Designing a minibinder against a phage XkdN-like protein

The target is a phage XkdN-like protein from Eubacteriales, or possibly one domain of it: MGNLGAYLRPVPAGKTKEFYLENFKDEKGEKIPFVVKAITPKENDGIVKRNTVKGVFNNATYINEMIVTCMETPNLKDAELCSFYGVMDPTEVPGLMFTIGEKNLVMDAVSEINDVKMASELKNAAKNF

The starting binder has 83 residues: SNDEEEFTQKFIQLPFLIEMAKNRVIELRKAGKEVSDETFKIIKQGEALANKVGGKDVPGMTDKDKSKEIDKMVIPLIKLLAQ

The binder's first helix supplies most of the interface. At its center, Pro15 lies against target Phe57, Asn59, Tyr62 and Ile63, while Phe16 occupies a largely hydrophobic patch formed by target Ile63, Met66, Met107, Val110 and Ser111. Further along, binder Asn23 meets target Ile100 and Asn104. The second helix touches target Phe57, and the third reaches target Leu122.

All structures here are computed rather than measured, as is every verdict on whether a mutation strengthens, weakens or maintains binding.

1. The first step puts tyrosine in place of Pro15, valine in place of Phe16 and histidine in place of Gly55 in the binder, and the combination is predicted to be harmful. Tyr15 keeps the proline's neighbors, but Val16 only grazes target Ile63, Met107 and Ser111 and no longer reaches Met66 or Val110. His55, in a binder loop, hardly meets the target. An underfilled hydrophobic patch is a plausible cause, although the mutations are not separated here. The starting design remains the parent sequence.

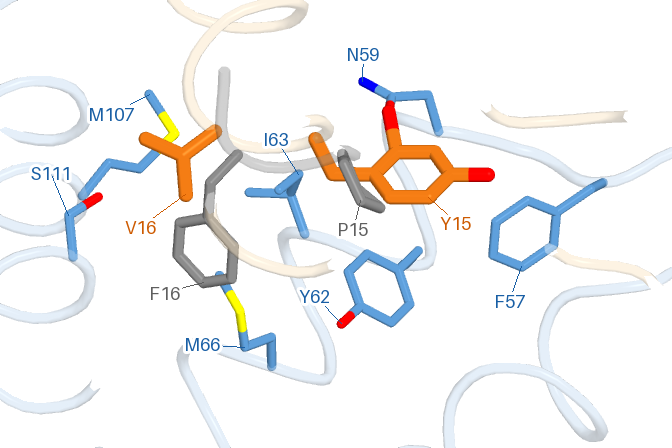
Tyrosine in place of Pro15 and valine in place of Phe16 near target Phe57, Tyr62, Ile63 and Met107, with old side chains gray, new ones orange and target residues blue. Each close-up shows one of several predicted models, with close polar atoms joined by dashes; the description keeps to bonds found in a majority of the models.

2. With serine in place of Thr8, early in the first helix, the modelled interaction gets stronger. Threonine only brushes target Asn44, whereas serine rests against target Pro41 and hydrogen bonds to its backbone, as well as to Asn44 and Asp45. Both side chains carry a hydroxyl, so removing the methyl group probably lets it settle closer to this polar edge of the site. Ser8 is carried forward.

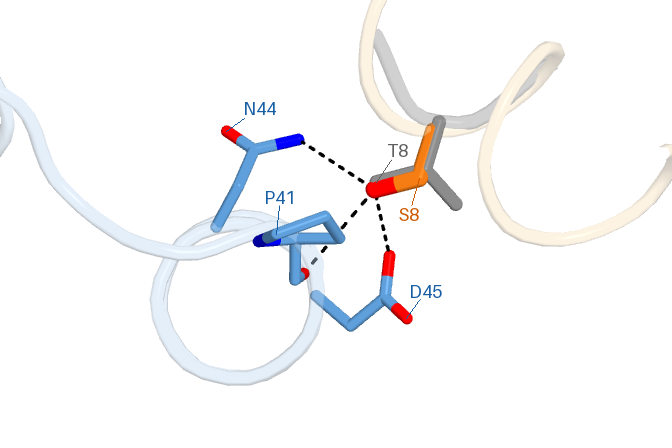
Serine in place of Thr8, beside target Pro41, Asn44 and Asp45.

3. Tyrosine in place of Gln13, threonine in place of Asn51 and leucine in place of Ile75 are together predicted to diminish binding. Tyr13 keeps target Val116 and adds Met118, Thr51 preserves the hydrogen bond to the backbone of target Phe57, and position 75 has no stable contact either way. Elsewhere, binder Ser8 loses its packing and hydrogen bond with target Pro41. That loss may matter, but it cannot be assigned to any one mutation, and none is kept.

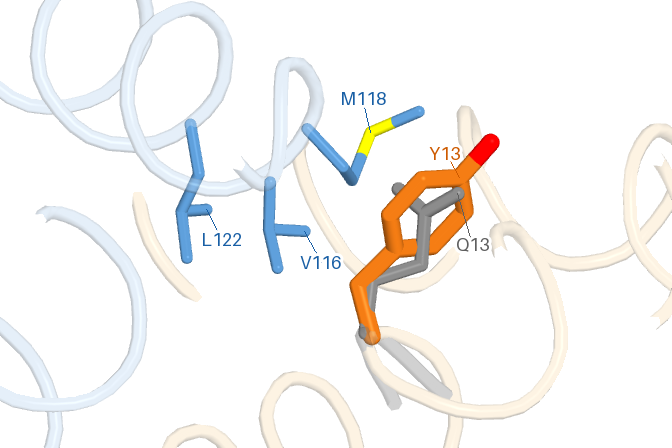
Tyrosine in place of Gln13, with target Val116, Met118 and Leu122.

4. Aspartate in place of Asn23 gives a design that is predicted to bind worse. The new side chain still touches target Ile100 but gives up the packing and hydrogen bond with target Asn104, and binder Glu27 also comes off Ile100. Aspartate is nearly the same size as asparagine, which suggests that the trouble is the added charge or the loss of the amide as a hydrogen bond donor. Asn23 stays.

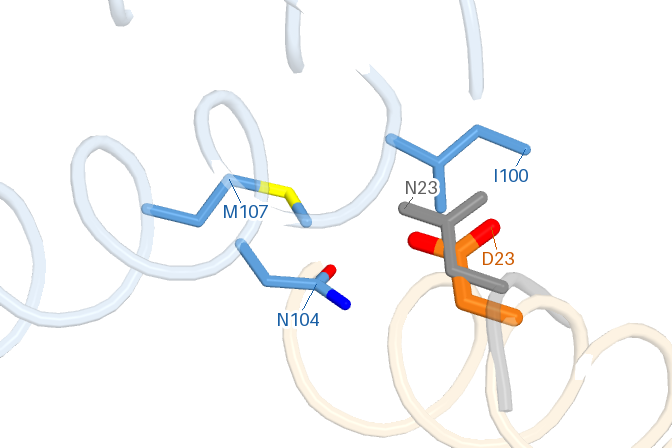
Aspartate in place of Asn23, near target Ile100, Asn104 and Met107.

5. Lysine in place of Glu5 is predicted to be harmful. Neither residue holds a lasting contact with the target in this comparison, so direct contacts do not explain the result. Binder Ser8, about a helical turn away, again loses its hold on target Pro41, hinting at an indirect effect of the charge reversal. The parent sequence keeps Glu5.

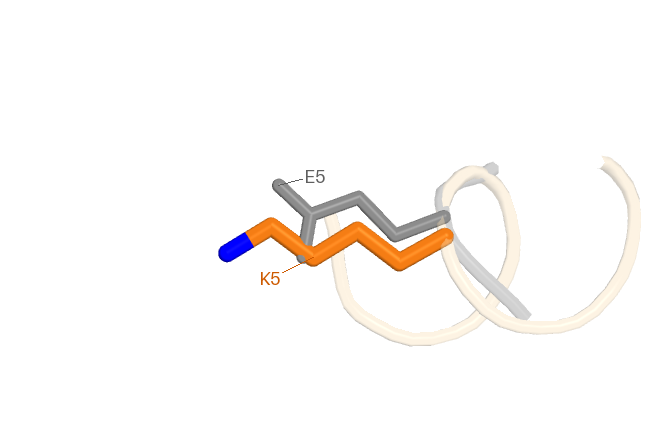
Lysine in place of Glu5, with no target residue near enough to be drawn.

6. This step combines arginine in place of Gln9, histidine in place of Arg24 and valine in place of Ile78, and it is predicted to boost binding. The contacts offer little explanation. Arg9 trades a hydrogen bond to the backbone of target Asn114 for glancing contact with Asn114, Asp115 and Val116. Position 24 has no steady partner before or after, and Val78, on the third helix, meets target Leu122 just as isoleucine does. In the center, binder Phe16 gains target Tyr62 while binder Pro15 loses target Ile63. All three mutations enter the parent sequence, with their individual contributions unknown.

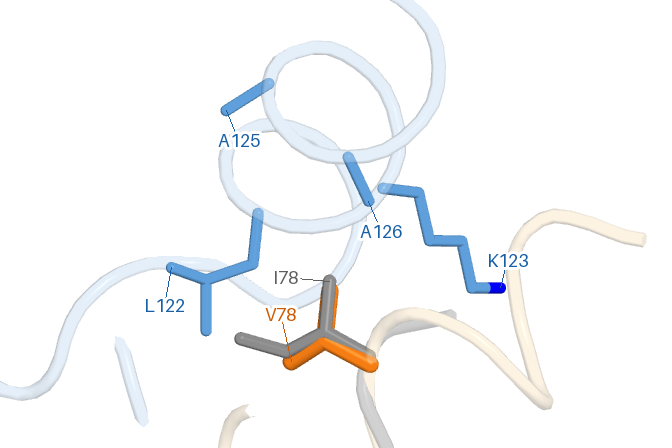
Valine in place of Ile78, alongside target Leu122, Lys123 and Ala126.

7. With tyrosine in place of Phe16, the modelled interaction gets much weaker. Phenylalanine nestles among target Tyr62, Ile63, Met66, Met107 and Val110. Tyrosine retains only Met107 from that group, instead touching target Ser111 and hydrogen bonding to the backbone of Ala119. The likely reason is that a hydroxyl is costly to bury among nonpolar side chains, so the ring shifts toward a polar partner and sacrifices its packing. Phe16 is retained.

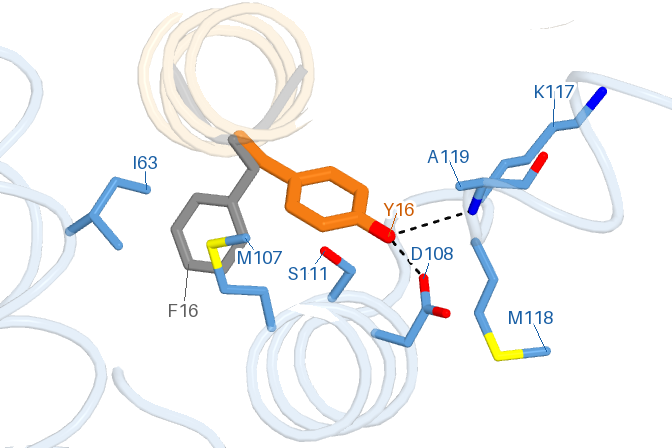
Tyrosine in place of Phe16, among target Ile63, Met107, Ser111 and Ala119.

8. Next come leucine in place of Glu5, methionine in place of Arg9 and methionine in place of Gln13, and the design is predicted to bind worse. Leu5 and Met13 keep the existing contacts with target Pro41 and Val116 respectively, and Met9 also leans on Pro41. Meanwhile, binder Ser8 loses a hydrogen bond to target Asn44, Ile12 leaves target Asn114, and Phe16 leaves target Tyr62. Making this stretch greasier seems to add little while unsettling its neighbors. The set is dropped.

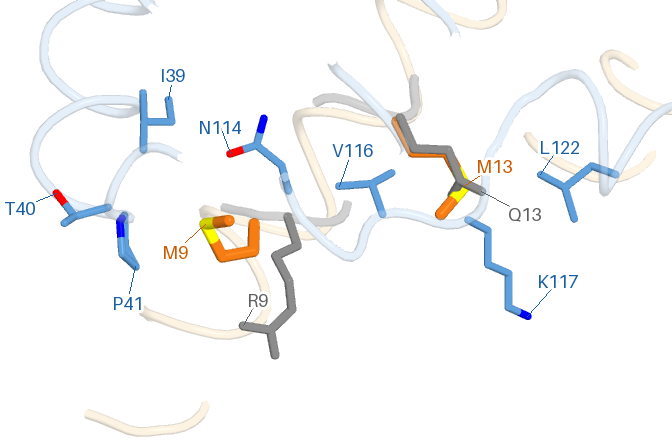
Methionine in place of both Arg9 and Gln13, near target Pro41, Asn114 and Val116.

9. Tyrosine in place of Pro15, now on its own, is predicted to diminish binding sharply. The ring keeps target Phe57 and Tyr62, packs against Asn59 and hydrogen bonds to that residue's backbone. However, the bond from the binder's own backbone to Asn59 disappears. Binder Ser8, Ile12 and Phe16 also lose interactions with target Asn44, Asn114 and Tyr62 respectively. Losses spread along the helix suggest that the bulky ring keeps it from seating properly, and the mutation is discarded.

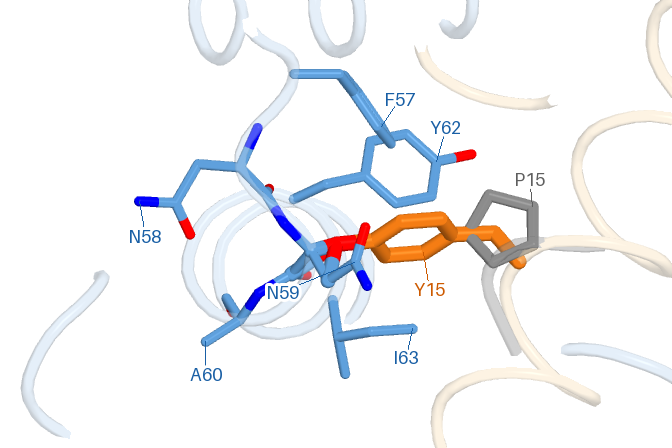
Tyrosine in place of Pro15, with target Phe57, Asn59, Tyr62 and Ile63.

10. Valine in place of Ser8, tryptophan in place of Ile18 and lysine in place of Glu27 are jointly predicted to be very harmful. Val8 touches target Pro41 and Asn44 but lacks the serine's hydrogen bonds. Trp18 spreads over target Asn59 and Ala60, while Lys27 scarcely reaches target Ile100. Binder Pro15 loses its backbone hydrogen bond to Asn59, and a new salt bridge between binder Glu19 and target Lys103 does not rescue the design. The missing hydrogen bonds are reasonable suspects, though no mutation is isolated. The parent sequence stands.

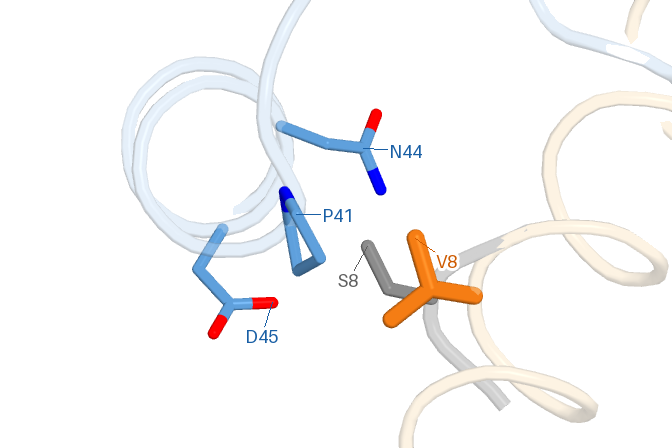
Valine in place of Ser8, next to target Pro41, Asn44 and Asp45.

11. Lysine in place of Met20 is predicted to be harmless, with no clear gain either. Methionine lies against target Met107 and Asp108, whereas lysine forms a salt bridge with Asp108 and touches Met118. The charge pairing may simply offset the lost Met107 packing and the cost of drawing charged groups away from water. Met20 stays.

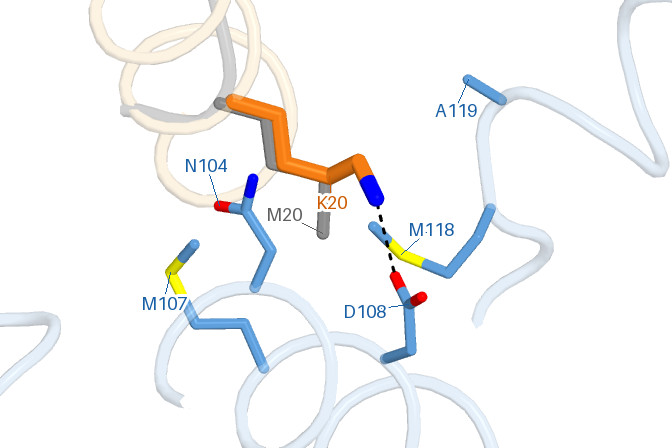
Lysine in place of Met20, near target Met107, Asp108 and Met118.

12. With methionine in place of Phe11, tyrosine in place of Glu19 and tyrosine in place of Gly54, the modelled interaction is about as strong as before. Met11 keeps target Val48 but loses Phe57, while Tyr54 reaches both from the binder's loop. Tyr19 exchanges a hydrogen bond to target Asn59 for one to Lys103 and extends its packing to Ala60 and Lys103. Binder Ser8 loses its backbone hydrogen bond to target Asn44. Gains and losses may cancel, and none of these mutations is adopted.

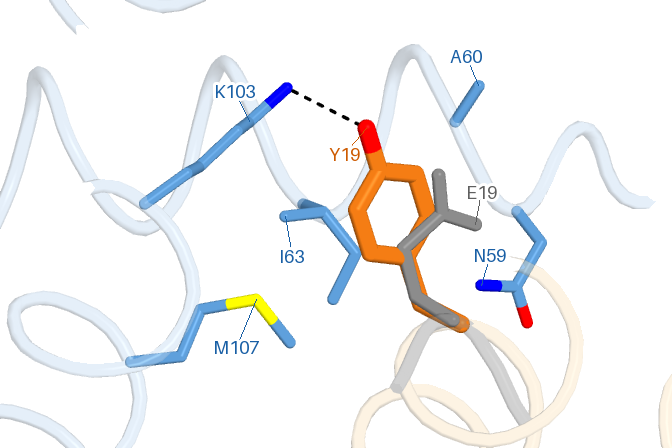
Tyrosine in place of Glu19, among target Asn59, Ala60, Ile63, Lys103 and Met107.

13. Leucine in place of Glu27 leaves predicted binding essentially unchanged. Both side chains rest on target Ile100 at the margin of the site. Leucine looks like the more natural partner for isoleucine, but the methylene groups of glutamate may already supply what this contact can use. The parent sequence keeps Glu27.

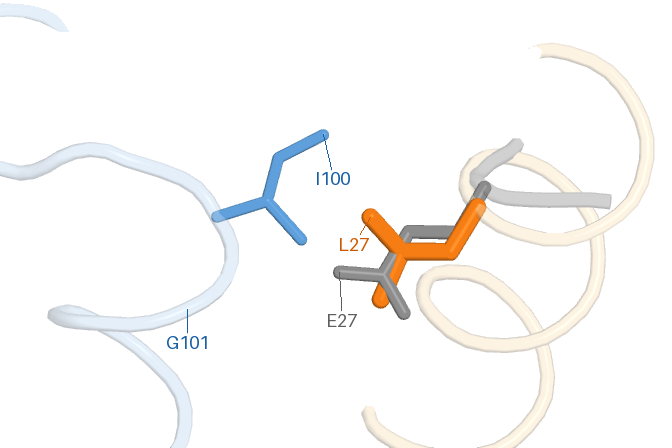
Leucine in place of Glu27, beside target Ile100 and Gly101.

14. Valine in place of Asn23 makes the modelled interaction weaker. Valine fits against target Ile100 and Asn104, but its side chain cannot hydrogen bond, and binder Glu27 slips off Ile100. Aspartate in step 4 loses the same hydrogen bond and the same Glu27 contact. Since a charged and a nonpolar replacement both fall short, the neutral amide's bond to Asn104 is probably what counts. Asn23 is kept.

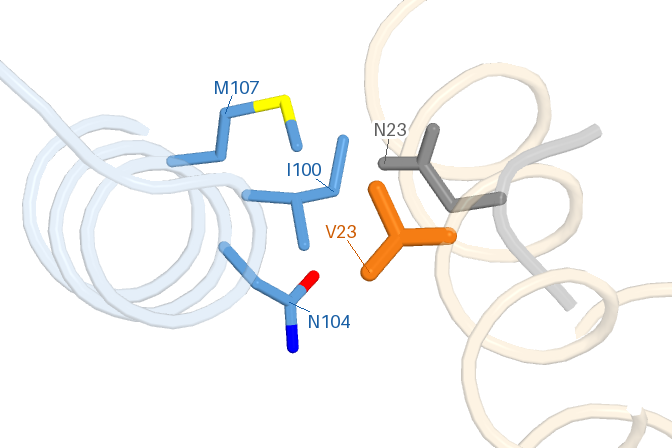
Valine in place of Asn23, with target Ile100, Asn104 and Met107.

15. Tryptophan in place of Lys79, on the third helix, is predicted to be neutral. Lysine has no persistent contact with the target, while the indole ring reaches target Ala126. Touching a small side chain at the periphery presumably buries too little surface to matter, and the mutation is not carried forward.

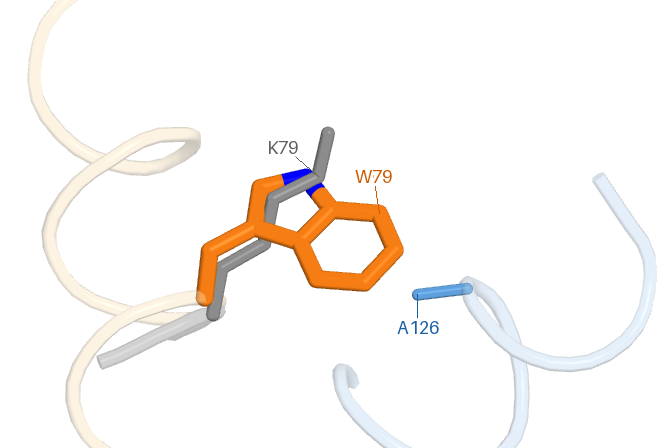
Tryptophan in place of Lys79, near target Ala126.

16. Alanine in place of Pro15 is predicted to be helpful. It preserves the backbone hydrogen bond to target Asn59 and the contact with Tyr62, though it no longer touches Phe57. Its neighbors adjust: binder Phe11 gains target Tyr62, Phe16 trades Tyr62 for target Ser111, Arg9 settles on target Asp115, and Met20 leaves target Asp108. Alanine restores the backbone NH that proline lacks and favors a regular helix, without the bulk of tyrosine, which may explain why the two replacements fare so differently. Ala15 joins the parent sequence.

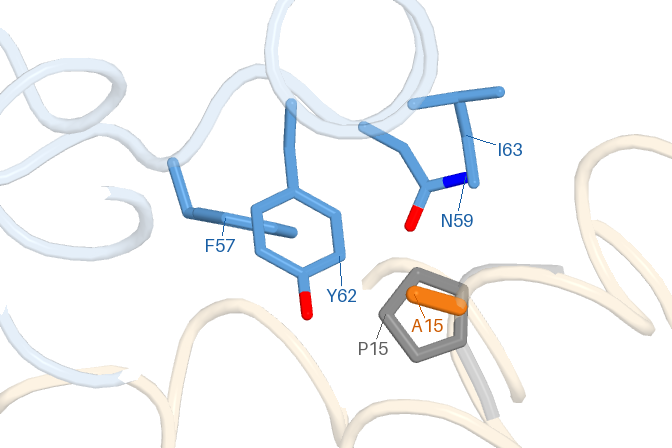
Alanine in place of Pro15, with target Phe57, Asn59, Tyr62 and Ile63.

17. Isoleucine in place of Glu4, leucine in place of Gly55 and leucine in place of Lys56 yield a binder that is predicted to bind about as well as the parent sequence. Ile4 and Leu55 only skim target Pro41 and Thr52 respectively. Leu56 gives up the lysine's packing and hydrogen bond with target Gly55 and lies against target Asp45 and Lys49 instead. This looks like an even exchange at the rim, and the mutations are left out.

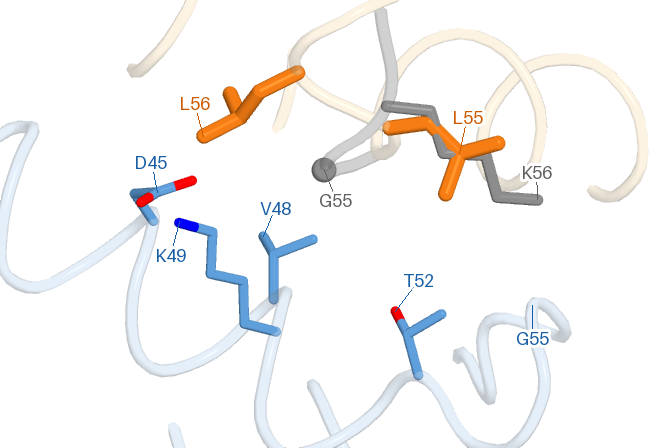
Leucine in place of both binder Lys56 and Gly55, near target Asp45, Val48, Lys49, Thr52 and Gly55.

The best design overall carries serine in place of Thr8, arginine in place of Gln9, alanine in place of Pro15, histidine in place of Arg24 and valine in place of Ile78. It is predicted to bind far better than the starting design, and its interface is modelled with confidence.

Its sequence is: SNDEEEFSRKFIQLAFLIEMAKNHVIELRKAGKEVSDETFKIIKQGEALANKVGGKDVPGMTDKDKSKEIDKMVIPLVKLLAQ

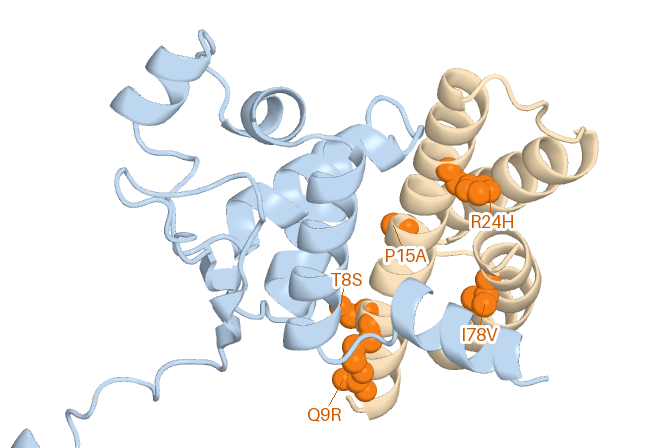
The whole final complex, with the target pale blue, the binder pale orange and the side chains that differ from the start shown as orange spheres.

For this target, the predictions favor a helix with a hydrophobic center and precise polar contacts on either side. Binder position 16 does best with phenylalanine, whose nonpolar ring sits among target Ile63, Met66, Met107 and Val110. Position 15 favors a small, helix-friendly residue that lies against target Tyr62 and lets the backbone bond to Asn59. Binder Phe11 and Ile12 extend the packing toward target Val48, Phe57 and Val116. On the flanks, the preferred residues are serine at position 8, hydrogen bonded to target Asn44, and asparagine at position 23, hydrogen bonded to target Asn104. Binder Arg9, His24 and Val78 are supported only as a group.

The predictions argue most strongly against tyrosine at position 15 or 16, and also against aspartate or valine at 23, lysine at 5, and making positions 5, 9 and 13 hydrophobic together. Lysine at 20, leucine at 27 and tryptophan at 79 are tolerated without clear benefit. An extra salt bridge or more hydrophobic surface at the rim is expected to count for less than keeping the central packing and its flanking hydrogen bonds in place.